The target is the sensory rhodopsin transducer from Caldicellulosiruptor.

Target sequence: MKHLGKKVWVIPDGYIPSEGSMSIPGHECLCIVNTGDSDAKVKLTVFFEDREPVESDYFIVKARRTIHTWLNKPELIGGLIIPKEVPYSLVVESDKEIVVQMSRLDTRLGNMALLSVIGFPIE

Starting antibody Fv, numbered sequentially along each chain: VH: QVQLVQSGAEVKKPGASVKVSCKAFGYTFTNNQVHWVRQAPGQGLEWVGWIDFYYGWTNYAQKFQGRVTMTRDTSISTAYMELSRLRSDDTAVYYCARKYFPESIHDLREYWGQGTMVTVSS VL: DIQMTQSPSSVSASVGDRVTIACRASQSVSLLVNWYQQRPGKAPQLLIYAADDLVSGVPSRFSGSGSGTDFTLTINSLQPEDFATYYCQQSYSLRRTFGGGTKLEIK

Here is the predicted structure of the unmutated complex.
């Protein structure tokens, strides 16, 4: 199967909530599928309202696999640390075409607020 | 030009501690990681750990857990590595290194300090 | 920690030769291997990142290849300035590890 999707994706609304009181802690999840036969090298750039953007190192989405990575796990996203409770935007770059989605679970208020958004494809 | 300048050579006795500094000059680094690597005389490179310069998060090689402490002072663009309970086999040149992304986010550079010789002898 | 086994430990070669240096990881590191050159008395310099991406300004006679556990650095048509020690490094794990090094000597 060839690589479906695009190489550059933007998600303008990012926000990692602090852990709530429920059994599943609040989080923001980066979802990427690589449908092709070659590993994809992926890099993130985070933009903030009040500070300079920060880049990750490359990380891998293996051929014919998907990831569902919590963005508060820097070991899984090229060592990038994204602060909790700070608004940001995310740019996802890959050397192979991928499809990108982001979801958020917020459990801070004793209930669950869930959001899911497909990334905006660029090229 | 981007440059990392380290503190001068140190001679220490076994059981002492040493604190090496690494000051950045030039462009603001977009990657927050500051890596420390050592090299004993005639030996290969050994990764010690890294610190996130903005948040202070640290990751150490297993071998150094409990003996190394990395810190930084963002106001003077300086990272520090402190190694305690020194042994003779800690004698090495200690390097700092940082990634730098020029205006092109696809163009990776890596800059190394000049190295700091730490000698541990009785 | 992920072990990186580098071979050979040394190699003698002449200017103009082609040299291949191997690096094997104890578990898959996908494409996340870097190659460093270190000249005597100098800090290491990054040559190649992500297995096969050359740092800007590195001569095209240097190339990298591999994925998973097996990686190679190739130097085509050796020049006098290429006689140095070469290290692989995995950056797949937060805890980086280096290979043992390969000393490239003239003759």
């Amino acid at each position: 199967m060839k690589h479906l999707g695009k190489k550059v994706w933007v998600i303008p609304d990012g926000y990692i909530p602090s852990e709530g009181s429920m059994s599943i802690p609040g989080h923001e999840c980066l979802c990427i599928v690589n449908t092709g036969d070659s590993d994809a090298k992926v890099k993130l750039t985070v933009f903030f309202e009040d500070r300079e953007p920060v880049e990750s190192d490359y990380f891998i989405v293996k051929a014919r696999r998907t990831i569902h990575t919590w963005l508060n796990k820097p070991e899984l996203i090229g060592g990038l640390i994204i602060p909790k409770e700070v608004p940001y935007s995310l740019v996802v770059e890959s050397d192979k075409e991928i499809v990108v989605q982001m979801s958020r679970l917020d459990t801070r208020l004793g209930n669950m607020a869930l959001l899911s958004v497909i990334g905006f494809p660029i090229e | 030009q981007v440059q990392l300048v380290q503190s001068g050579a140190e001679v220490k006795k076994p059981g002492a501690s040493v604190k090496v500094s690494c000051k950045a000059f030039g462009y603001t680094f977009t990657n927050n990681q500051v890596h420390w690597v050592r090299q004993a005389p005639g030996q290969g490179l050994e990764w010690v750990g890294w610190i996130d310069f903005y948040y202070g998060w640290t990751n150490y090689a297993q071998k150094f857990q409990g003996r190394v402490t990395m810190t930084r002072d963002t106001s003077i663009s300086t990272a520090y590595m402190e190694l305690s309970r020194l042994r003779s086999d800690d004698t090495a040149v200690y390097y700092c290194a940082r990634k730098y992304f020029p205006e092109s986010i696809h163009d990776l550079r890596e800059y190394w300090g000049q190295g700091t010789m730490v000698t541990v002898s009785s | 920690d992920i072990q990186m086994t580098q071979s050979p430990s040394s190699v003698s070669a002449s200017v103009g030769d082609r040299v291949t240096i191997a690096c094997r990881a104890s578990q898959s590191v996908s494409l996340l291997v870097n190659w460093y050159q270190q000249r005597p008395g100098k800090a290491p310099q990054l040559l190649i990142y992500a297995a096969d991406d050359l740092v800007s300004g590195v001569p095209s006679r240097f190339s990298g290849s591999g994925s998973g556990t097996d990686f190679t650095l190739t130097i085509n048509s050796l020049q006098p300035e290429d006689f140095a020690t070469y290290y692989c490094q995995q950056s797949y794990s937060l805890r980086r590890t280096f290979g043992g090094g390969t000393k490239l000597e003239i003759k």

All structures and binding changes here were predicted by a computational model, and none was measured.

The first variant, heavy-chain N32P in CDR-H1, scored above the starting design. The asparagine had only grazed target V54, whereas the proline packed against it. Heavy-chain N31 also came to rest against target E55, and heavy-chain F101 gained a backbone hydrogen bond to that residue, although contacts with target R51, D57 and I81 were lost elsewhere. Proline's nonpolar ring suits a valine neighbour, and its rigidity may have steadied the loop. This variant became the current lead.

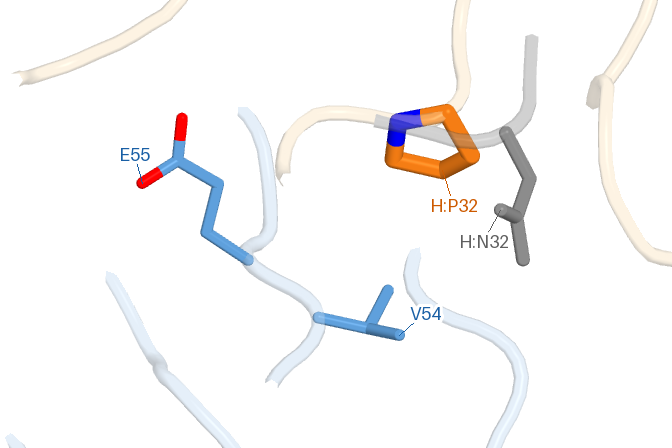
Heavy-chain N32P beside target V54 and E55, with the old side chain in gray, the new one in orange and target residues in blue. Throughout, dashed lines are the polar contacts of just the one model drawn; some don't hold up in repeat predictions, and the text doesn't count them.

Heavy-chain F101Y in CDR-H3 was expected to reduce affinity relative to the current lead. Both rings lay against target K43, E55 and Y58, but the tyrosine lacked the backbone hydrogen bond to E55. Nearby, heavy-chain I105 lost its backbone hydrogen bond to target E93 and its contact with target S94. The added hydroxyl may have shifted the loop, at a cost that gains such as a hydrogen bond from heavy-chain Q33 to target D57 did not repay. Phenylalanine stayed.

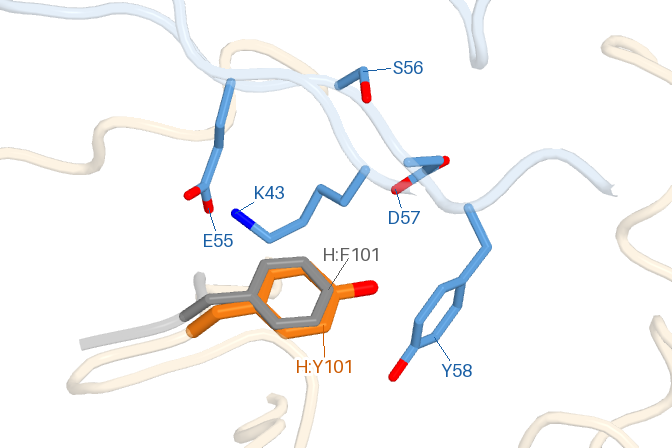
Heavy-chain F101Y with target K43, E55, S56, D57 and Y58.

With heavy-chain F101E, predicted binding was essentially unchanged. Glutamate gave up the aromatic packing and formed a salt bridge with target K43, while sitting close to the like charge of target E55. The new attraction plausibly offset the losses. The backbone hydrogen bonds to target E55 and E93 disappeared here too, so their loss alone cannot account for the tyrosine result. The substitution was not kept.

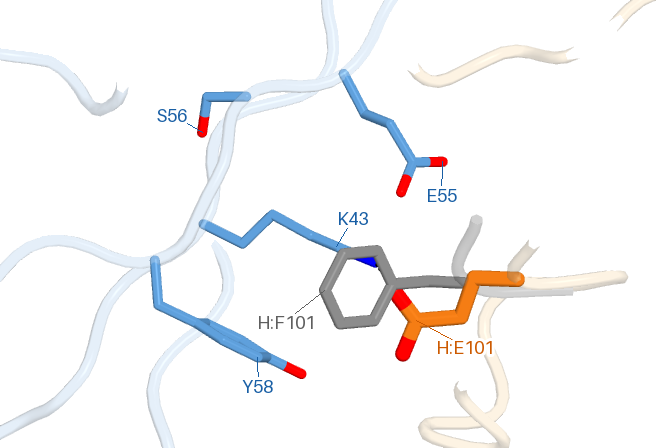
Heavy-chain F101E with target K43, E55, S56 and Y58.

Heavy-chain D52S in CDR-H2 was predicted to be severely damaging. The aspartate had made only glancing contact with target G79 and I81, and the serine still brushed I81. Elsewhere, light-chain L32 lost contact with target Y58, while new packing appeared at target V54 and I60. These small shifts did not explain so large a drop. The aspartate may have supported the shape of its own loop, and it was retained.

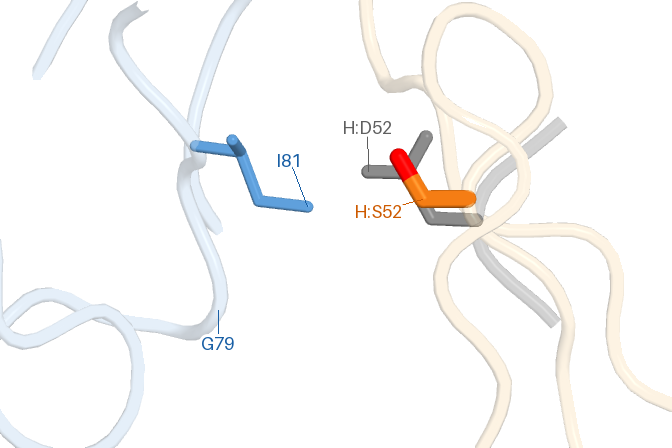
Heavy-chain D52S near target G79 and I81.

Light-chain S30D in CDR-L1 was expected to enhance affinity. Serine had hydrogen-bonded to target D39 and rested against target I60. Aspartate kept the I60 contact and traded the hydrogen bond for a salt bridge with target K62, a charge pairing that probably drove the gain. In addition, light-chain L31 reached target I60, and heavy-chain Y55 regained a hydrogen bond to target R51. The substitution joined heavy-chain N32P in the current lead.

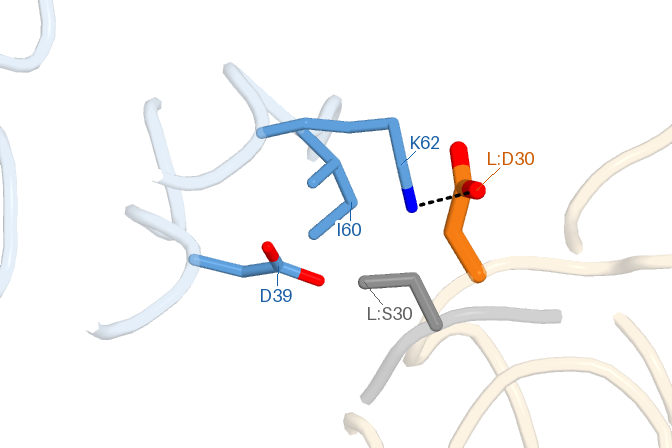
Light-chain S30D with target D39, I60 and K62.

Predicted binding was reduced by light-chain L94T in CDR-L3. Leucine had packed against E75 in a target helix, and the shorter threonine hardly reached it. Even a charged residue such as glutamate has methylene groups for a nonpolar side chain to cover, and losing that cover was the likely cost. Leucine remained in place.

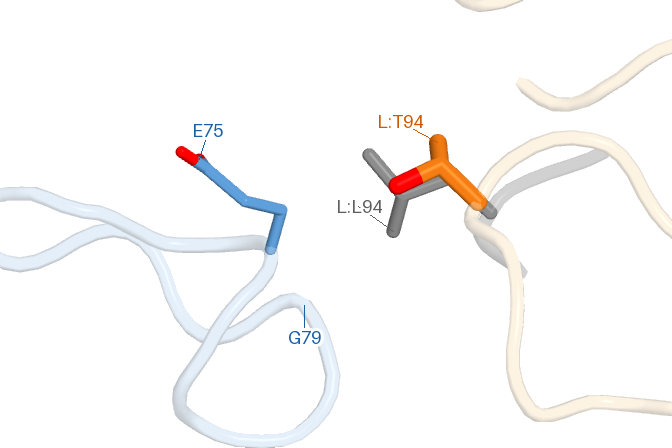
Light-chain L94T near target E75 and G79.

Light-chain D53W in CDR-L2 scored about level with the current lead. The aspartate's salt bridge to target K41 gave way to tryptophan packing against target K41, Y58 and D95. The broader contact seemed to compensate for the lost charge pair, perhaps helped by light-chain D52 still pairing with the same lysine. The variant was set aside.

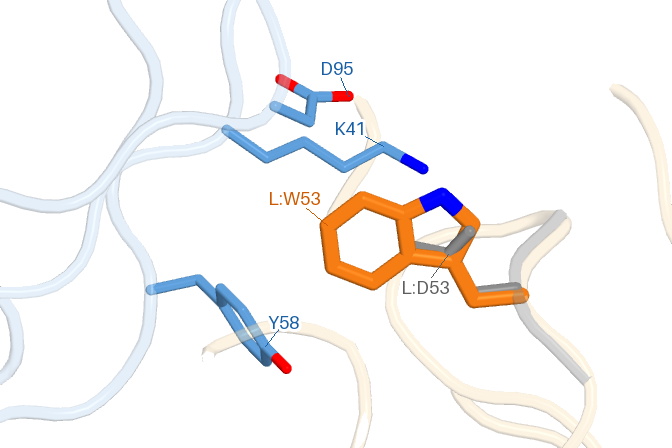
Light-chain D53W with target K41, Y58 and D95.

Heavy-chain Y55W in CDR-H2 was predicted to be tolerated, without benefit. Either ring covered target I81 and P83, but tryptophan leaned against target R51 where tyrosine had hydrogen-bonded to it. This nonpolar patch apparently accepted both aromatics, and tyrosine was kept.

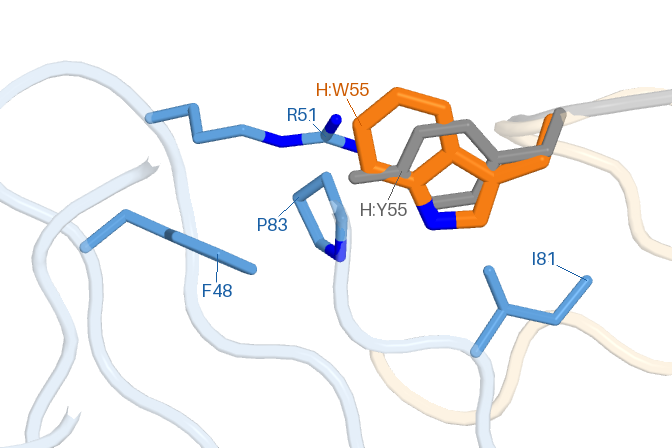
Heavy-chain Y55W with target F48, R51, I81 and P83.

The framework substitution light-chain Y49H left predicted binding about the same. Histidine preserved the packing against target Y58 and added a hydrogen bond to it. A new hydrogen bond often yields little because both partners must give up water to form it, which may have been the case here. The current lead did not change.

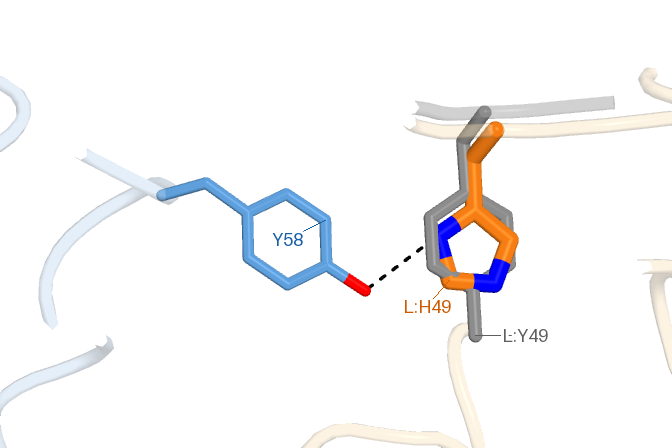
Light-chain Y49H beside target Y58.

Light-chain L94R scored far below the current lead. Although arginine might look like a natural partner for target E75, it made no lasting contact with the target, and the leucine's packing was gone. A hydrogen bond gained between heavy-chain N31 and target D57 did not rescue the variant, which was dropped. Together with the threonine result, this suggested that the site needed nonpolar contact, and that an unpaired charge may have added a further penalty.

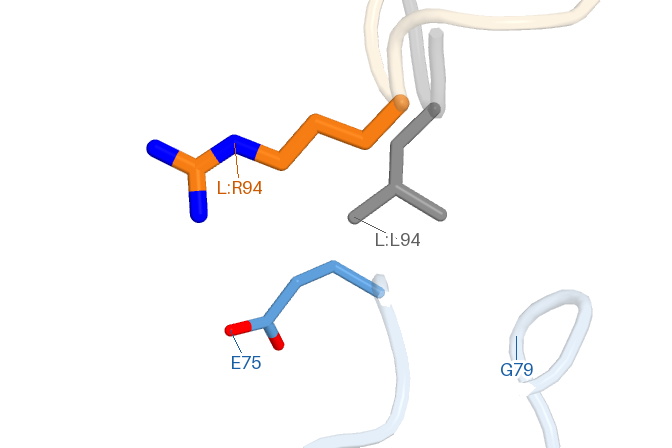
Light-chain L94R near target E75 and G79.

Light-chain D30V was expected to hurt binding. Valine still sat against target I60 but could not form the salt bridge with target K62. No other contacts changed, which supported the idea that the charge pair was what made aspartate useful here. Aspartate was carried forward.

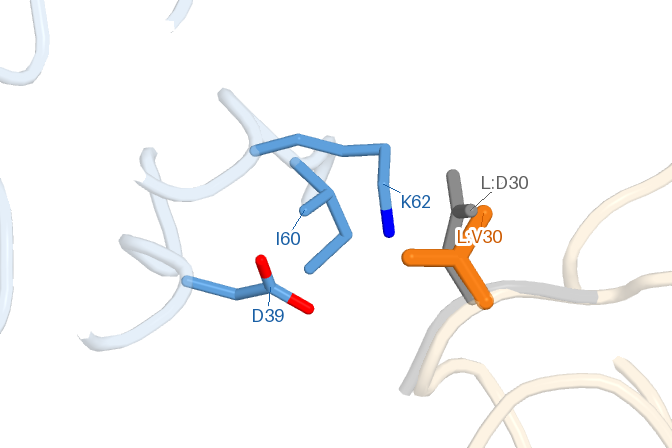
Light-chain D30V with target D39, I60 and K62.

Heavy-chain T30N in CDR-H1 was predicted to be neutral. Threonine's side-chain hydrogen bond to target E55 was replaced by one to the backbone of target P53, which the asparagine also packed against. Both residues touched target E55 and shared a main-chain hydrogen bond with it. The exchange looked like an even trade, and threonine stayed.

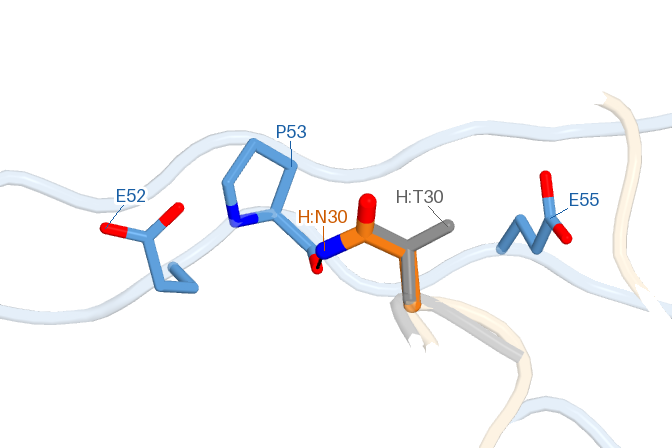
Heavy-chain T30N with target E52, P53 and E55.

Predicted binding improved with heavy-chain I105M in CDR-H3. Isoleucine had contacted target V42, K43, Y58, E93 and S94. Methionine let go of V42, kept the others and extended to target K41 and D95, with the backbone hydrogen bonds to target Y58 and E93 intact. Its longer, unbranched side chain probably fitted better across this largely strand-built surface. This variant became the current lead.

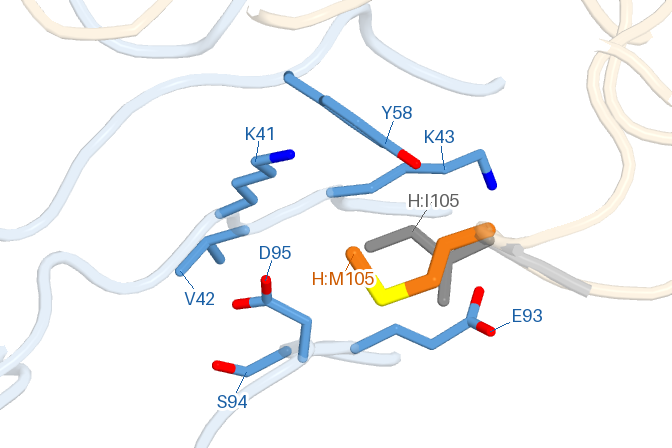
Heavy-chain I105M with target K41, V42, K43, Y58, E93, S94 and D95.

Light-chain A50Y in CDR-L2 was expected to reduce affinity sharply. Like alanine, tyrosine touched target K41 and Y58 and made a backbone hydrogen bond to K41, so its extra bulk found no new partner. Meanwhile, light-chain L31 lost contact with target D39, and light-chain Y49 with target Y58. The ring may have crowded a tight spot and displaced its neighbours. Alanine was retained.

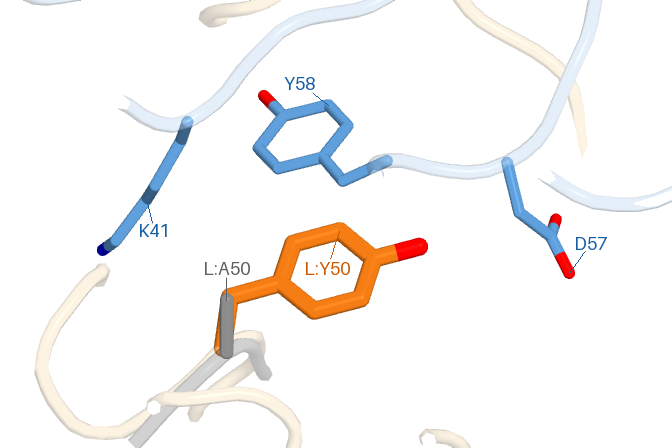
Light-chain A50Y with target K41, D57 and Y58.

Heavy-chain F101W scored on a par with the current lead. Tryptophan kept the packing against target K43, E55 and Y58, and it gained a hydrogen bond to Y58 while losing the backbone one to E55. Small packing gains and losses elsewhere seemed to cancel as well, and the substitution was not adopted. Since this larger ring was tolerated, size alone did not explain the result for tyrosine at this position.

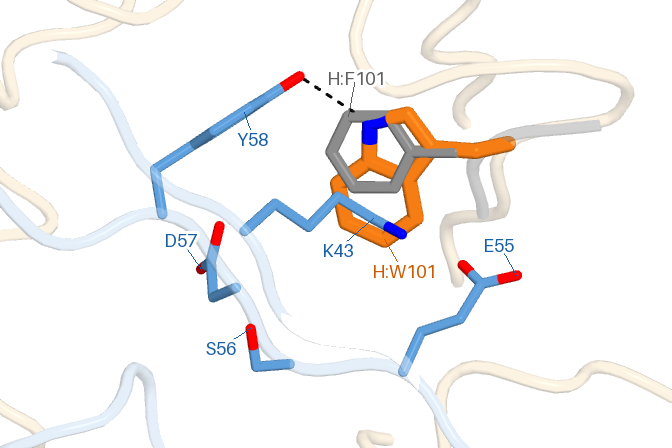
Heavy-chain F101W with target K43, E55, S56, D57 and Y58.

The best design overall was heavy-chain N32P + heavy-chain I105M + light-chain S30D. It scored far above the starting design, and its interface was predicted with confidence.

Final sequence: VH: QVQLVQSGAEVKKPGASVKVSCKAFGYTFTNPQVHWVRQAPGQGLEWVGWIDFYYGWTNYAQKFQGRVTMTRDTSISTAYMELSRLRSDDTAVYYCARKYFPESMHDLREYWGQGTMVTVSS VL: DIQMTQSPSSVSASVGDRVTIACRASQSVDLLVNWYQQRPGKAPQLLIYAADDLVSGVPSRFSGSGSGTDFTLTINSLQPEDFATYYCQQSYSLRRTFGGGTKLEIK

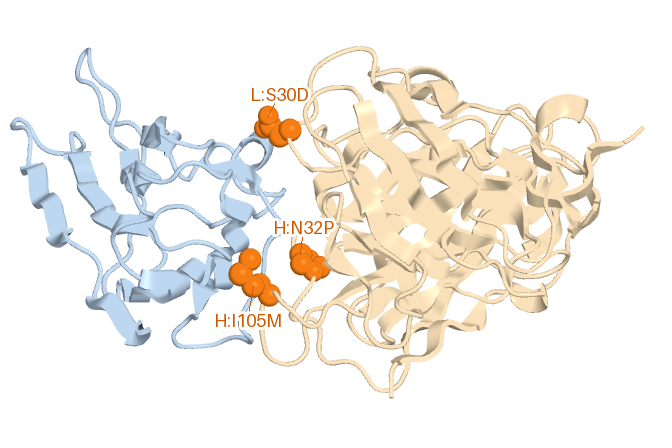
The whole final complex, with the target in pale blue, the binder in pale orange and the side chains that differ from the start as orange spheres.

Against this target, the predictions favored close packing around target V54, E55, Y58 and the neighbouring strands. That meant proline at heavy-chain 32 and a long, flexible methionine at heavy-chain 105. Phenylalanine, tryptophan and glutamate served about equally at heavy-chain 101. Tyrosine or tryptophan at heavy-chain 55 covered target I81 and P83, and leucine was the best residue tried at light-chain 94, against target E75.

They also favored charges that reached a partner, most clearly light-chain D30 with target K62. In the final model, light-chain D52 and D53 paired with target K41, though tryptophan could stand in at 53. Heavy-chain K99 and light-chain R96 paired with target D57, but were never varied. The substitutions the predictions argued against most strongly were a bulky ring at light-chain 50, arginine at light-chain 94 and serine in place of heavy-chain D52, even though that aspartate made little direct contact. Tyrosine at heavy-chain 101, threonine at light-chain 94 and valine at light-chain 30 were also disfavored.